The binder covers a helix and a neighbouring strand on its target, a bacterial RidA family protein. The helix presents aromatic and acidic side chains, while the strand offers backbone hydrogen bonds.

Target sequence: MAGQTQQCLDWIDEFLAEAGTDKSKLVTATVYLADMARKSEMNDVWVAWADRDNPCARVCVGITFEPRDPPDELLVEMAVSAAVD

Starting nanobody (VHH): QVQLVESGGGLVQAGGSLRLSCTASGYTDDILIMAWYRQAPGKERELVAAILGETITAYADSVKGRFTISRDNTKNTVSLQMDSLKPEDTAVYYCNARKGFRRYPGAQEFWGQGTQVTVSS

Modelled complex:
Amino acid sequence: MAGQTQQCLDWIDEFLAEAGTDKSKLVTATVYLADMARKSEMNDVWVAWADRDNPCARVCVGITFEPRDPPDELLVEMAVSAAVD
Amino acid sequence: QVQLVESGGGLVQAGGSLRLSCTASGYTDDILIMAWYRQAPGKERELVAAILGETITAYADSVKGRFTISRDNTKNTVSLQMDSLKPEDTAVYYCNARKGFRRYPGAQEFWGQGTQVTVSS
Repeated sequence: MAGQTQQCLDWIDEFLAEAGTDKSKLVTATVYLADMARKSEMNDVWVAWADRDNPCARVCVGITFEPRDPPDELLVEMAVSAAVD
Repeated sequence: QVQLVESGGGLVQAGGSLRLSCTASGYTDDILIMAWYRQAPGKERELVAAILGETITAYADSVKGRFTISRDNTKNTVSLQMDSLKPEDTAVYYCNARKGFRRYPGAQEFWGQGTQVTVSS
């Protein structure tokens, strides 16, 4: 859980930088978890990463991810929107 | 090699709507980011909206709340729904696709030829 959460956040950081913005401009985030019992593992990584002075609107929901072939352990996915000045 | 083809441009009255579409063809499996840029006469090209995967989006402040970017990876298509159009939105709109992030070696970037959007007052 923590490793995949960090990978999502690293990709978000790179994408925002290329767009000319950063995480202080996040507007919304939805965090999709395969297992809500592990929400605290995701949250520990998120809180360490988040901009304390510019928090976005966030929700976290449990879902069943589409099975993959070959099967893998997909634990977390994110939907995010940000503003570019 | 990736080719990008835009469609959906045209003339519309202020307050109207248009939907731009861009389809990627060729070696498309590793396209990471798709985006829409625009360039008005006498101005620099500016980012309008970008999408990483299908769910991570960024919008220029000037279009936030009016434009929606979406991507369908199964059809290799990115769309821009443009609502509440203003004369200031008049520009050539360009589809952009990227394999990898620009700061990393081996990143590739592809551009469409552009589609004209004209918003009359």

All structures and binding effects described here were predicted by computer, not measured experimentally. Numbering is sequential along each chain, not an antibody scheme. Every mutation was made in the binder, on the best design so far, called the baseline.

## Design 1: Ile51Leu, Arg98Asn

Ile51 in CDR2 grazed target Phe15, and Arg98 in CDR3 formed a salt bridge with target Glu18. Predicted binding was essentially unchanged, and the starting design remained the baseline. Leu51 kept the glancing contact, while Asn98 lost the bridge, suggesting that it was dispensable here.

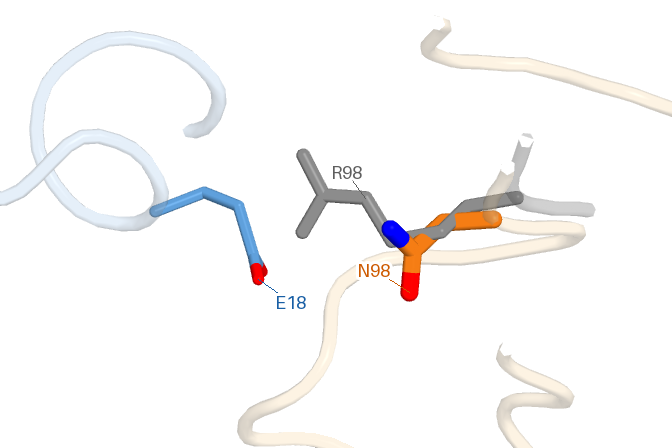
Arg98Asn beside target Glu18, with the old side chain gray, the new one orange and the target blue. Each close-up shows one of several predicted models, with close polar atoms joined by dashes; only those that persist from model to model count as bonds in the text.

## Design 2: Thr57Asp, Arg102Glu, Arg103His, Tyr104Phe

Thr57 in CDR2 hydrogen-bonded to the target strand at Val80 and Ala82. In CDR3, Arg102 contacted target Glu18, while Arg103 and Tyr104 engaged target Glu14. The design scored far below the baseline. No reliable pose emerged, possibly because a more negative binder suited the acidic helix poorly.

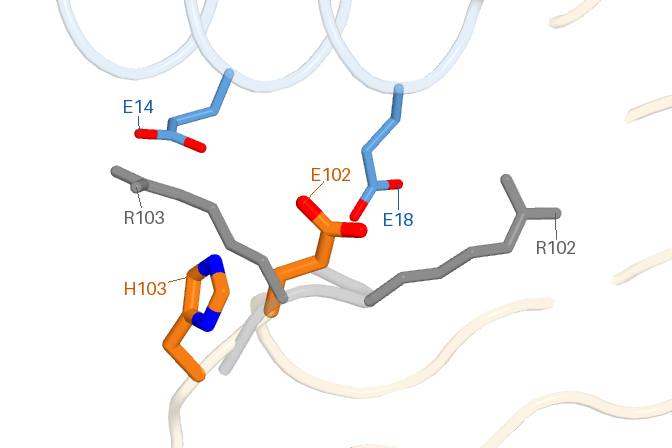
Arg102Glu and Arg103His overlaid on the baseline pose, near target Glu14 and Glu18.

## Design 3: Ala50Val, Thr57Ile

In CDR2, Ala50 rested against target Phe15, and Thr57 paired with the strand. The modelled interface deteriorated. Val50 still met Phe15 and Ile57 kept the backbone pairing, but the threonine hydroxyl's hydrogen bond to target Val80 disappeared. Other binder residues lost contacts with target Ile12, Phe15 and Ala19, which probably outweighed a gain at Ala82.

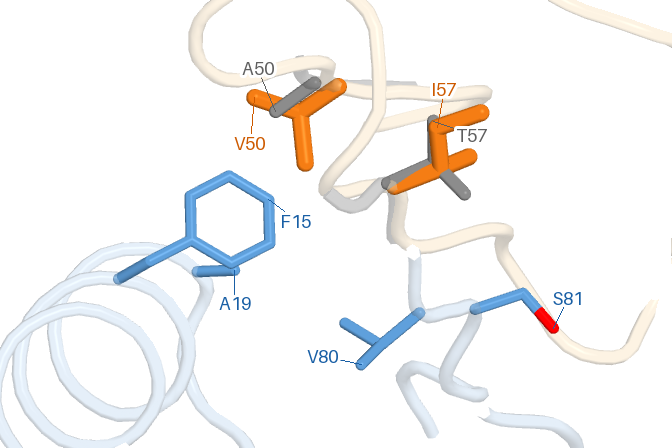
Thr57Ile and Ala50Val with target Phe15, Ala19, Val80 and Ser81.

## Design 4: Ile56Val, Thr57Met, Arg98Leu, Phe101Arg

Ile56 touched target Ile12, Phe15 and Val80, and Thr57 held the strand. Arg98 bridged to target Glu18, while Phe101 lay across target Glu14, Phe15 and Glu18. This combination was predicted to bind far worse and could not be placed confidently. Losing hydrophobic cover over the helix may have contributed.

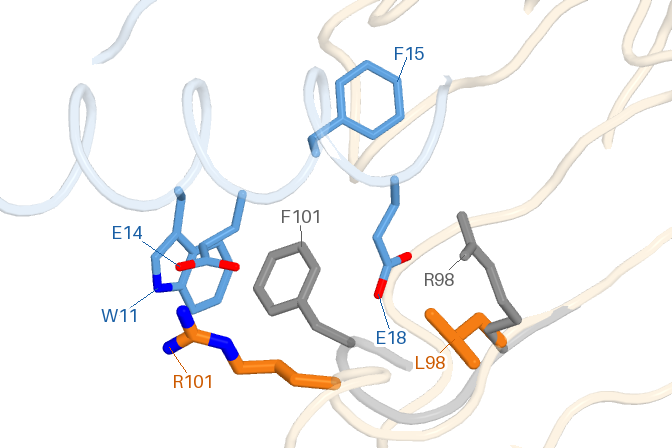
Phe101Arg and Arg98Leu overlaid on the baseline pose, with target Trp11, Glu14, Phe15 and Glu18.

## Design 5: Arg102Asp, Tyr104Glu

Arg102 made a backbone hydrogen bond to target Glu18, and Tyr104 hydrogen-bonded to target Glu14. The mutations were predicted to diminish binding sharply. The pose became uncertain, plausibly because the two new carboxylates repelled those glutamates.

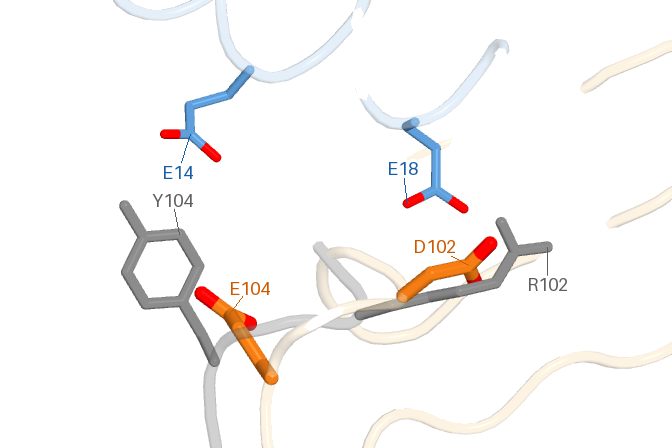
Arg102Asp and Tyr104Glu beside target Glu14 and Glu18.

## Design 6: Ile33Pro, Ala58Met

Ile33 in CDR1 and Ala58 in CDR2 both leaned on target Phe15. The result was expected to be a much weaker binder, with no dependable pose. Proline could have distorted the backbone, or methionine could have crowded the ring.

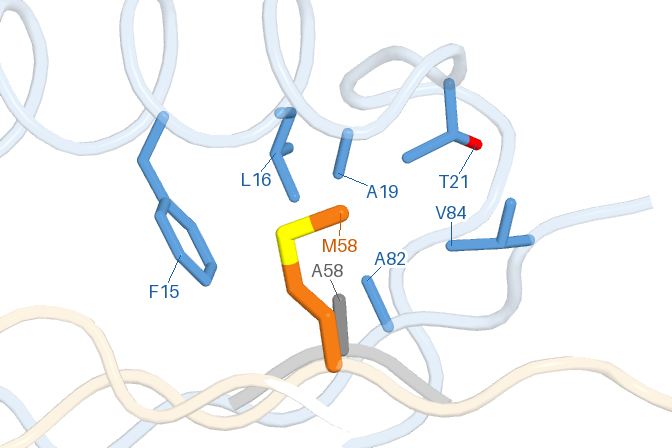
Ala58Met overlaid on the baseline pose, among target Phe15, Leu16, Ala19 and Ala82.

## Design 7: Ile51Phe, Gly53Phe

Ile51 only brushed target Phe15, and Gly53, also in CDR2, had no steady contact. This design was predicted to bind better and became the baseline.

Phe53 packed against target Trp11, while Phe51 made no lasting contact. The pose shifted: Thr55 gained backbone pairing with target Met78 and packing against Glu77, and framework Leu47 reached target Phe15. Binder Leu32 and Leu52 left Trp11, and Ile33 left Phe15. The new aromatic contact may explain the gain, though neither mutation was tried alone.

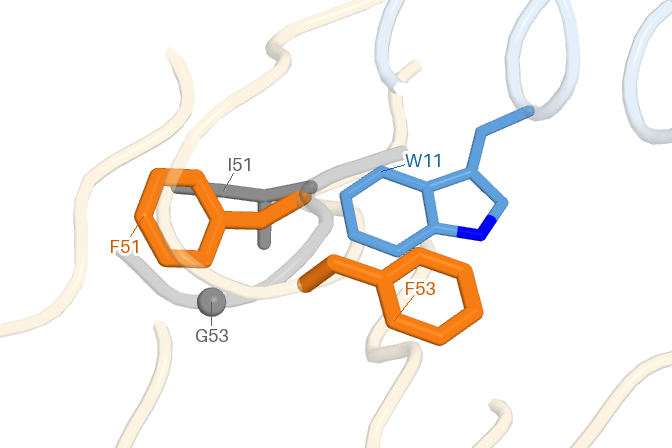
Gly53Phe and Ile51Phe with target Trp11, the old binder overlaid on the new pose.

## Design 8: Leu52Val, Phe53Leu, Thr57Ser, Ala58Gly

Leu52 and Ala58 touched target Phe15, Phe53 covered target Trp11, and Thr57 now paired with target Met78 and Val80. The modelled interface deteriorated severely, leaving no trustworthy pose. All four side chains shrank, which probably loosened the packing.

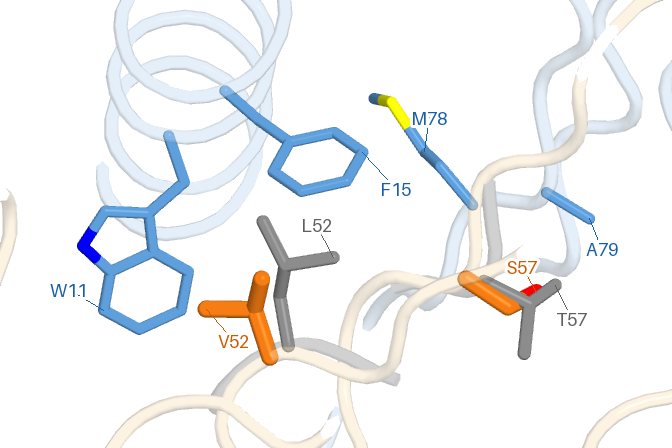
Thr57Ser and Leu52Val with target Trp11, Phe15, Met78 and Ala79.

## Design 9: Phe53Met, Ile56Asp, Phe101Trp, Arg102Ala

Phe53, Ile56 and Phe101 all met target Trp11, with Ile56 also reaching target Cys8 and Ile12. Arg102 formed a salt bridge with target Glu18. The design scored far below the baseline, and its placement was unresolved. Putting aspartate into a hydrophobic patch was one likely cost.

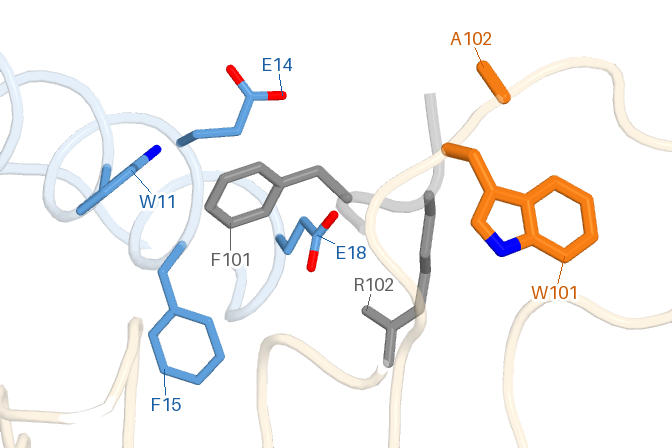
Phe101Trp and Arg102Ala overlaid on the baseline pose, with target Trp11, Glu14, Phe15 and Glu18.

## Design 10: Thr55Ile, Thr57Tyr

Both threonines paired with the target strand, Thr55 at Met78 and Thr57 at Met78 and Val80. The pair of mutations was predicted to diminish binding greatly. Without a credible pose, the contacts offered no explanation.

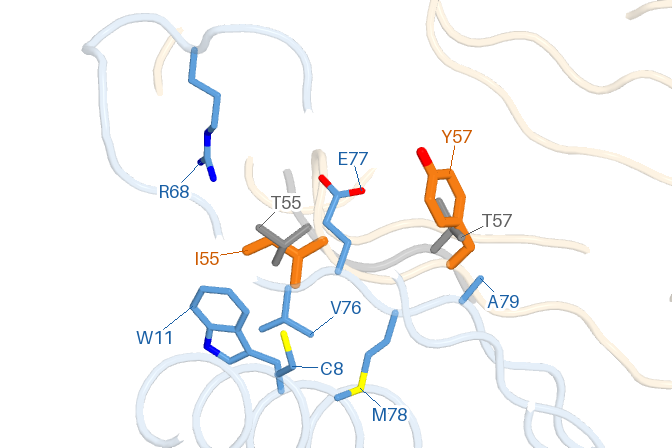
Thr55Ile and Thr57Tyr near target Cys8, Trp11, Glu77, Met78 and Ala79.

## Design 11: Ala50Ser, Leu52Ala, Phe53Tyr, Arg102Asn

Ala50 and Leu52 sat against target Phe15, Phe53 against target Trp11, and Arg102 against target Glu18. This variant was expected to be a far weaker binder. It found no clear pose, perhaps because its surface facing the aromatic rings became less hydrophobic.

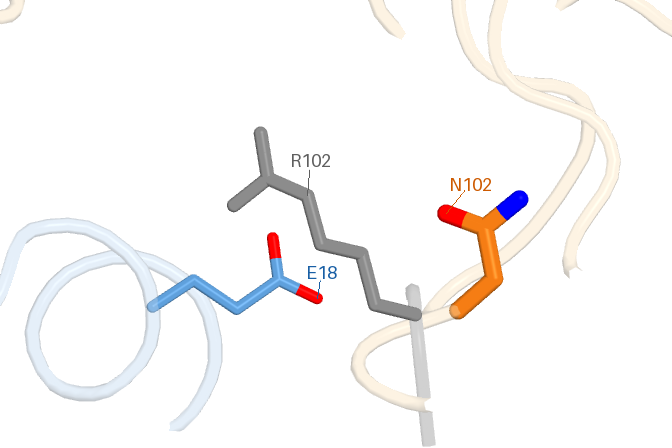
Arg102Asn overlaid on the baseline pose, beside target Glu18.

## Design 12: Thr55Ile, Thr57Tyr, Ala58Val, Ala107Arg

Thr55 and Thr57 paired with the strand, Ala58 touched target Phe15, and Ala107 in CDR3 had no steady contact. Together the mutations were predicted to boost binding, and all four entered the baseline.

The backbone pairing survived. Ile55 nestled among target Cys8, Trp11, Leu74 and Glu77, Tyr57 lay on target Ala79, and Val58 spanned target Phe15 and Val80. Binder Ile33 also regained Phe15. Only Ala58Val and Ala107Arg separated this design from design 10. Because Arg107 made no lasting contact, valine filling the space between helix and strand seemed the likelier cause, although a charge effect remained possible.

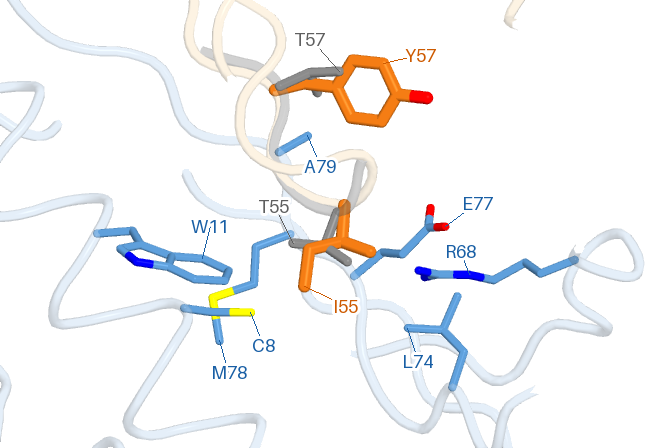
Thr55Ile and Thr57Tyr near target Cys8, Trp11, Leu74, Glu77 and Ala79.

## Design 13: Ala50Ser, Phe53Tyr, Tyr59His, Arg98Tyr

Ala50, Phe53 and Arg98 contacted target Phe15, Trp11 and Glu18, respectively. Tyr59 paired with target Val80 and Ala82 and rested on Ser81. The design was predicted to bind much worse and lacked a reliable pose. It shared Ala50Ser and Phe53Tyr with design 11, casting suspicion on those added hydroxyls without isolating either.

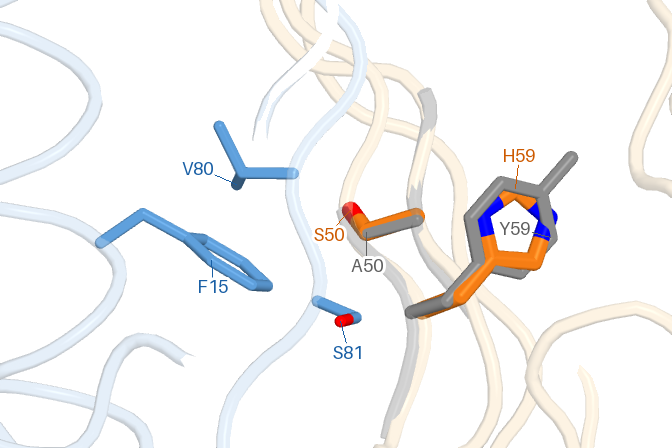
Tyr59His and Ala50Ser overlaid on the baseline pose, with target Phe15, Val80 and Ser81.

## Design 14: Ile56Phe, Val58Ala

Ile56 fitted against target Cys8, Trp11 and Ile12, and Val58 against target Phe15 and Val80. The modelled interface deteriorated greatly, with no convincing placement. Phenylalanine may have been too bulky, and restoring alanine may have removed support that Ile55 and Tyr57 needed.

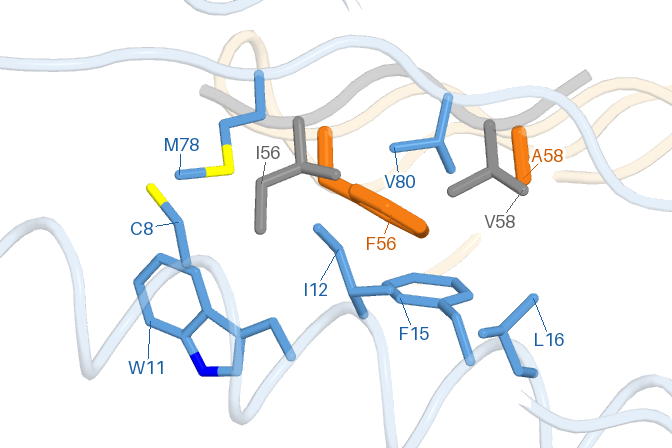
Ile56Phe and Val58Ala among target Cys8, Trp11, Ile12, Phe15 and Val80.

## Design 15: Glu54Thr, Tyr57Val, Val58Thr, Phe101Ser

Glu54 skimmed target Arg68 and Glu77, Tyr57 and Val58 lined the strand, and Phe101 covered the helix from target Trp11 to Glu18. The variant scored far below the baseline. Its pose was indeterminate, possibly because polar residues replaced hydrophobic packing at 58 and 101.

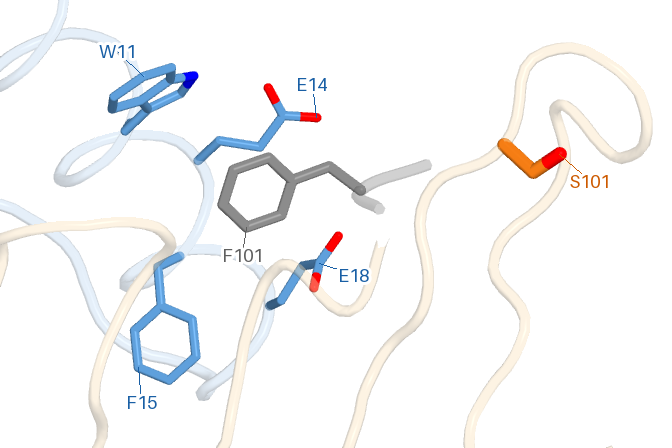
Phe101Ser overlaid on the baseline pose, with target Trp11, Glu14, Phe15 and Glu18.

## Design 16: Tyr57Asn, Arg98Glu

Tyr57 lay on target Ala79, and Arg98 bridged to target Glu18. The design was expected to be a much weaker binder and had no settled pose. Since design 1 tolerated losing the bridge, repulsion from Glu18 or lost tyrosine packing seemed better explanations.

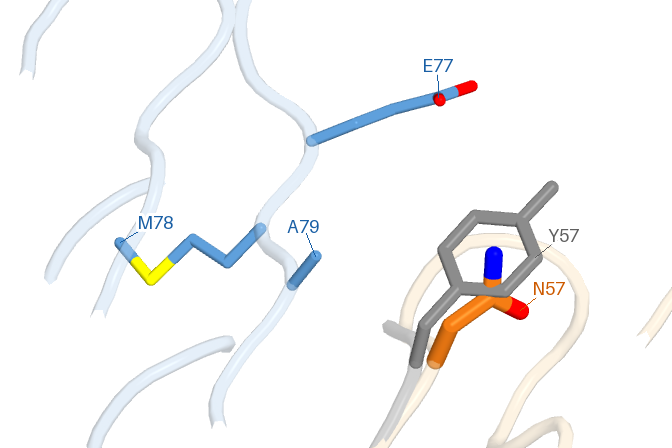
Tyr57Asn overlaid on the baseline pose, beside target Glu77, Met78 and Ala79.

## Design 17: Ile33Phe, Phe53Met, Tyr59Gln, Arg98Lys

The original side chains met target Phe15, Trp11, Ser81 and Glu18, respectively. Their replacement was predicted to diminish binding severely, and the binder could not be positioned reliably. Lysine preserved the charge, so crowding at 33 or the loss of two aromatic rings was more plausibly responsible.

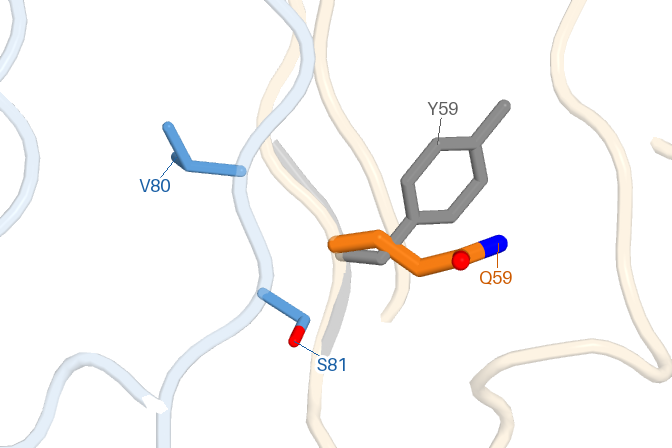
Tyr59Gln overlaid on the baseline pose, beside target Val80 and Ser81.

## What the predictions favored

Design 12 was the best overall, carrying Ile51Phe, Gly53Phe, Thr55Ile, Thr57Tyr, Ala58Val and Ala107Arg. It was predicted to bind better than the start, with moderate confidence in its interface.

Final sequence: QVQLVESGGGLVQAGGSLRLSCTASGYTDDILIMAWYRQAPGKERELVAAFLFEIIYVYADSVKGRFTISRDNTKNTVSLQMDSLKPEDTAVYYCNARKGFRRYPGRQEFWGQGTQVTVSS

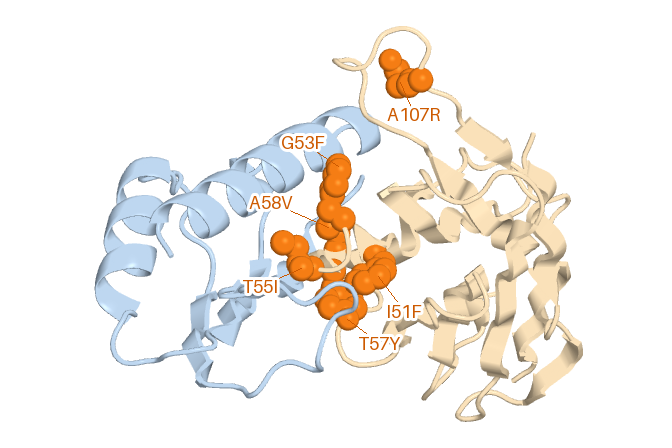
The final complex, with the target pale blue, the binder pale orange and the mutated side chains as orange spheres.

The predictions favored a CDR2 whose backbone at 55, 57 and 59 paired with target Met78, Val80 and Ala82, while hydrophobic side chains covered the helix. Binder Phe53, Ile55 and Ile56 gathered around target Trp11, and Ile33, Leu47, Ala50, Leu52 and Val58 around target Phe15. Ile55 and Tyr57 were favored only alongside Val58 and Arg107. In CDR3, the preferred pattern was aromatic Phe101 on the helix, with arginines at 98, 102 and 103 facing target Glu14 and Glu18.

The predictions disfavored designs with acidic residues near those glutamates, smaller or more polar side chains in the hydrophobic patch, or bulky replacements at 33 and 56. Every design combined mutations, so these preferences remain inferences about individual positions.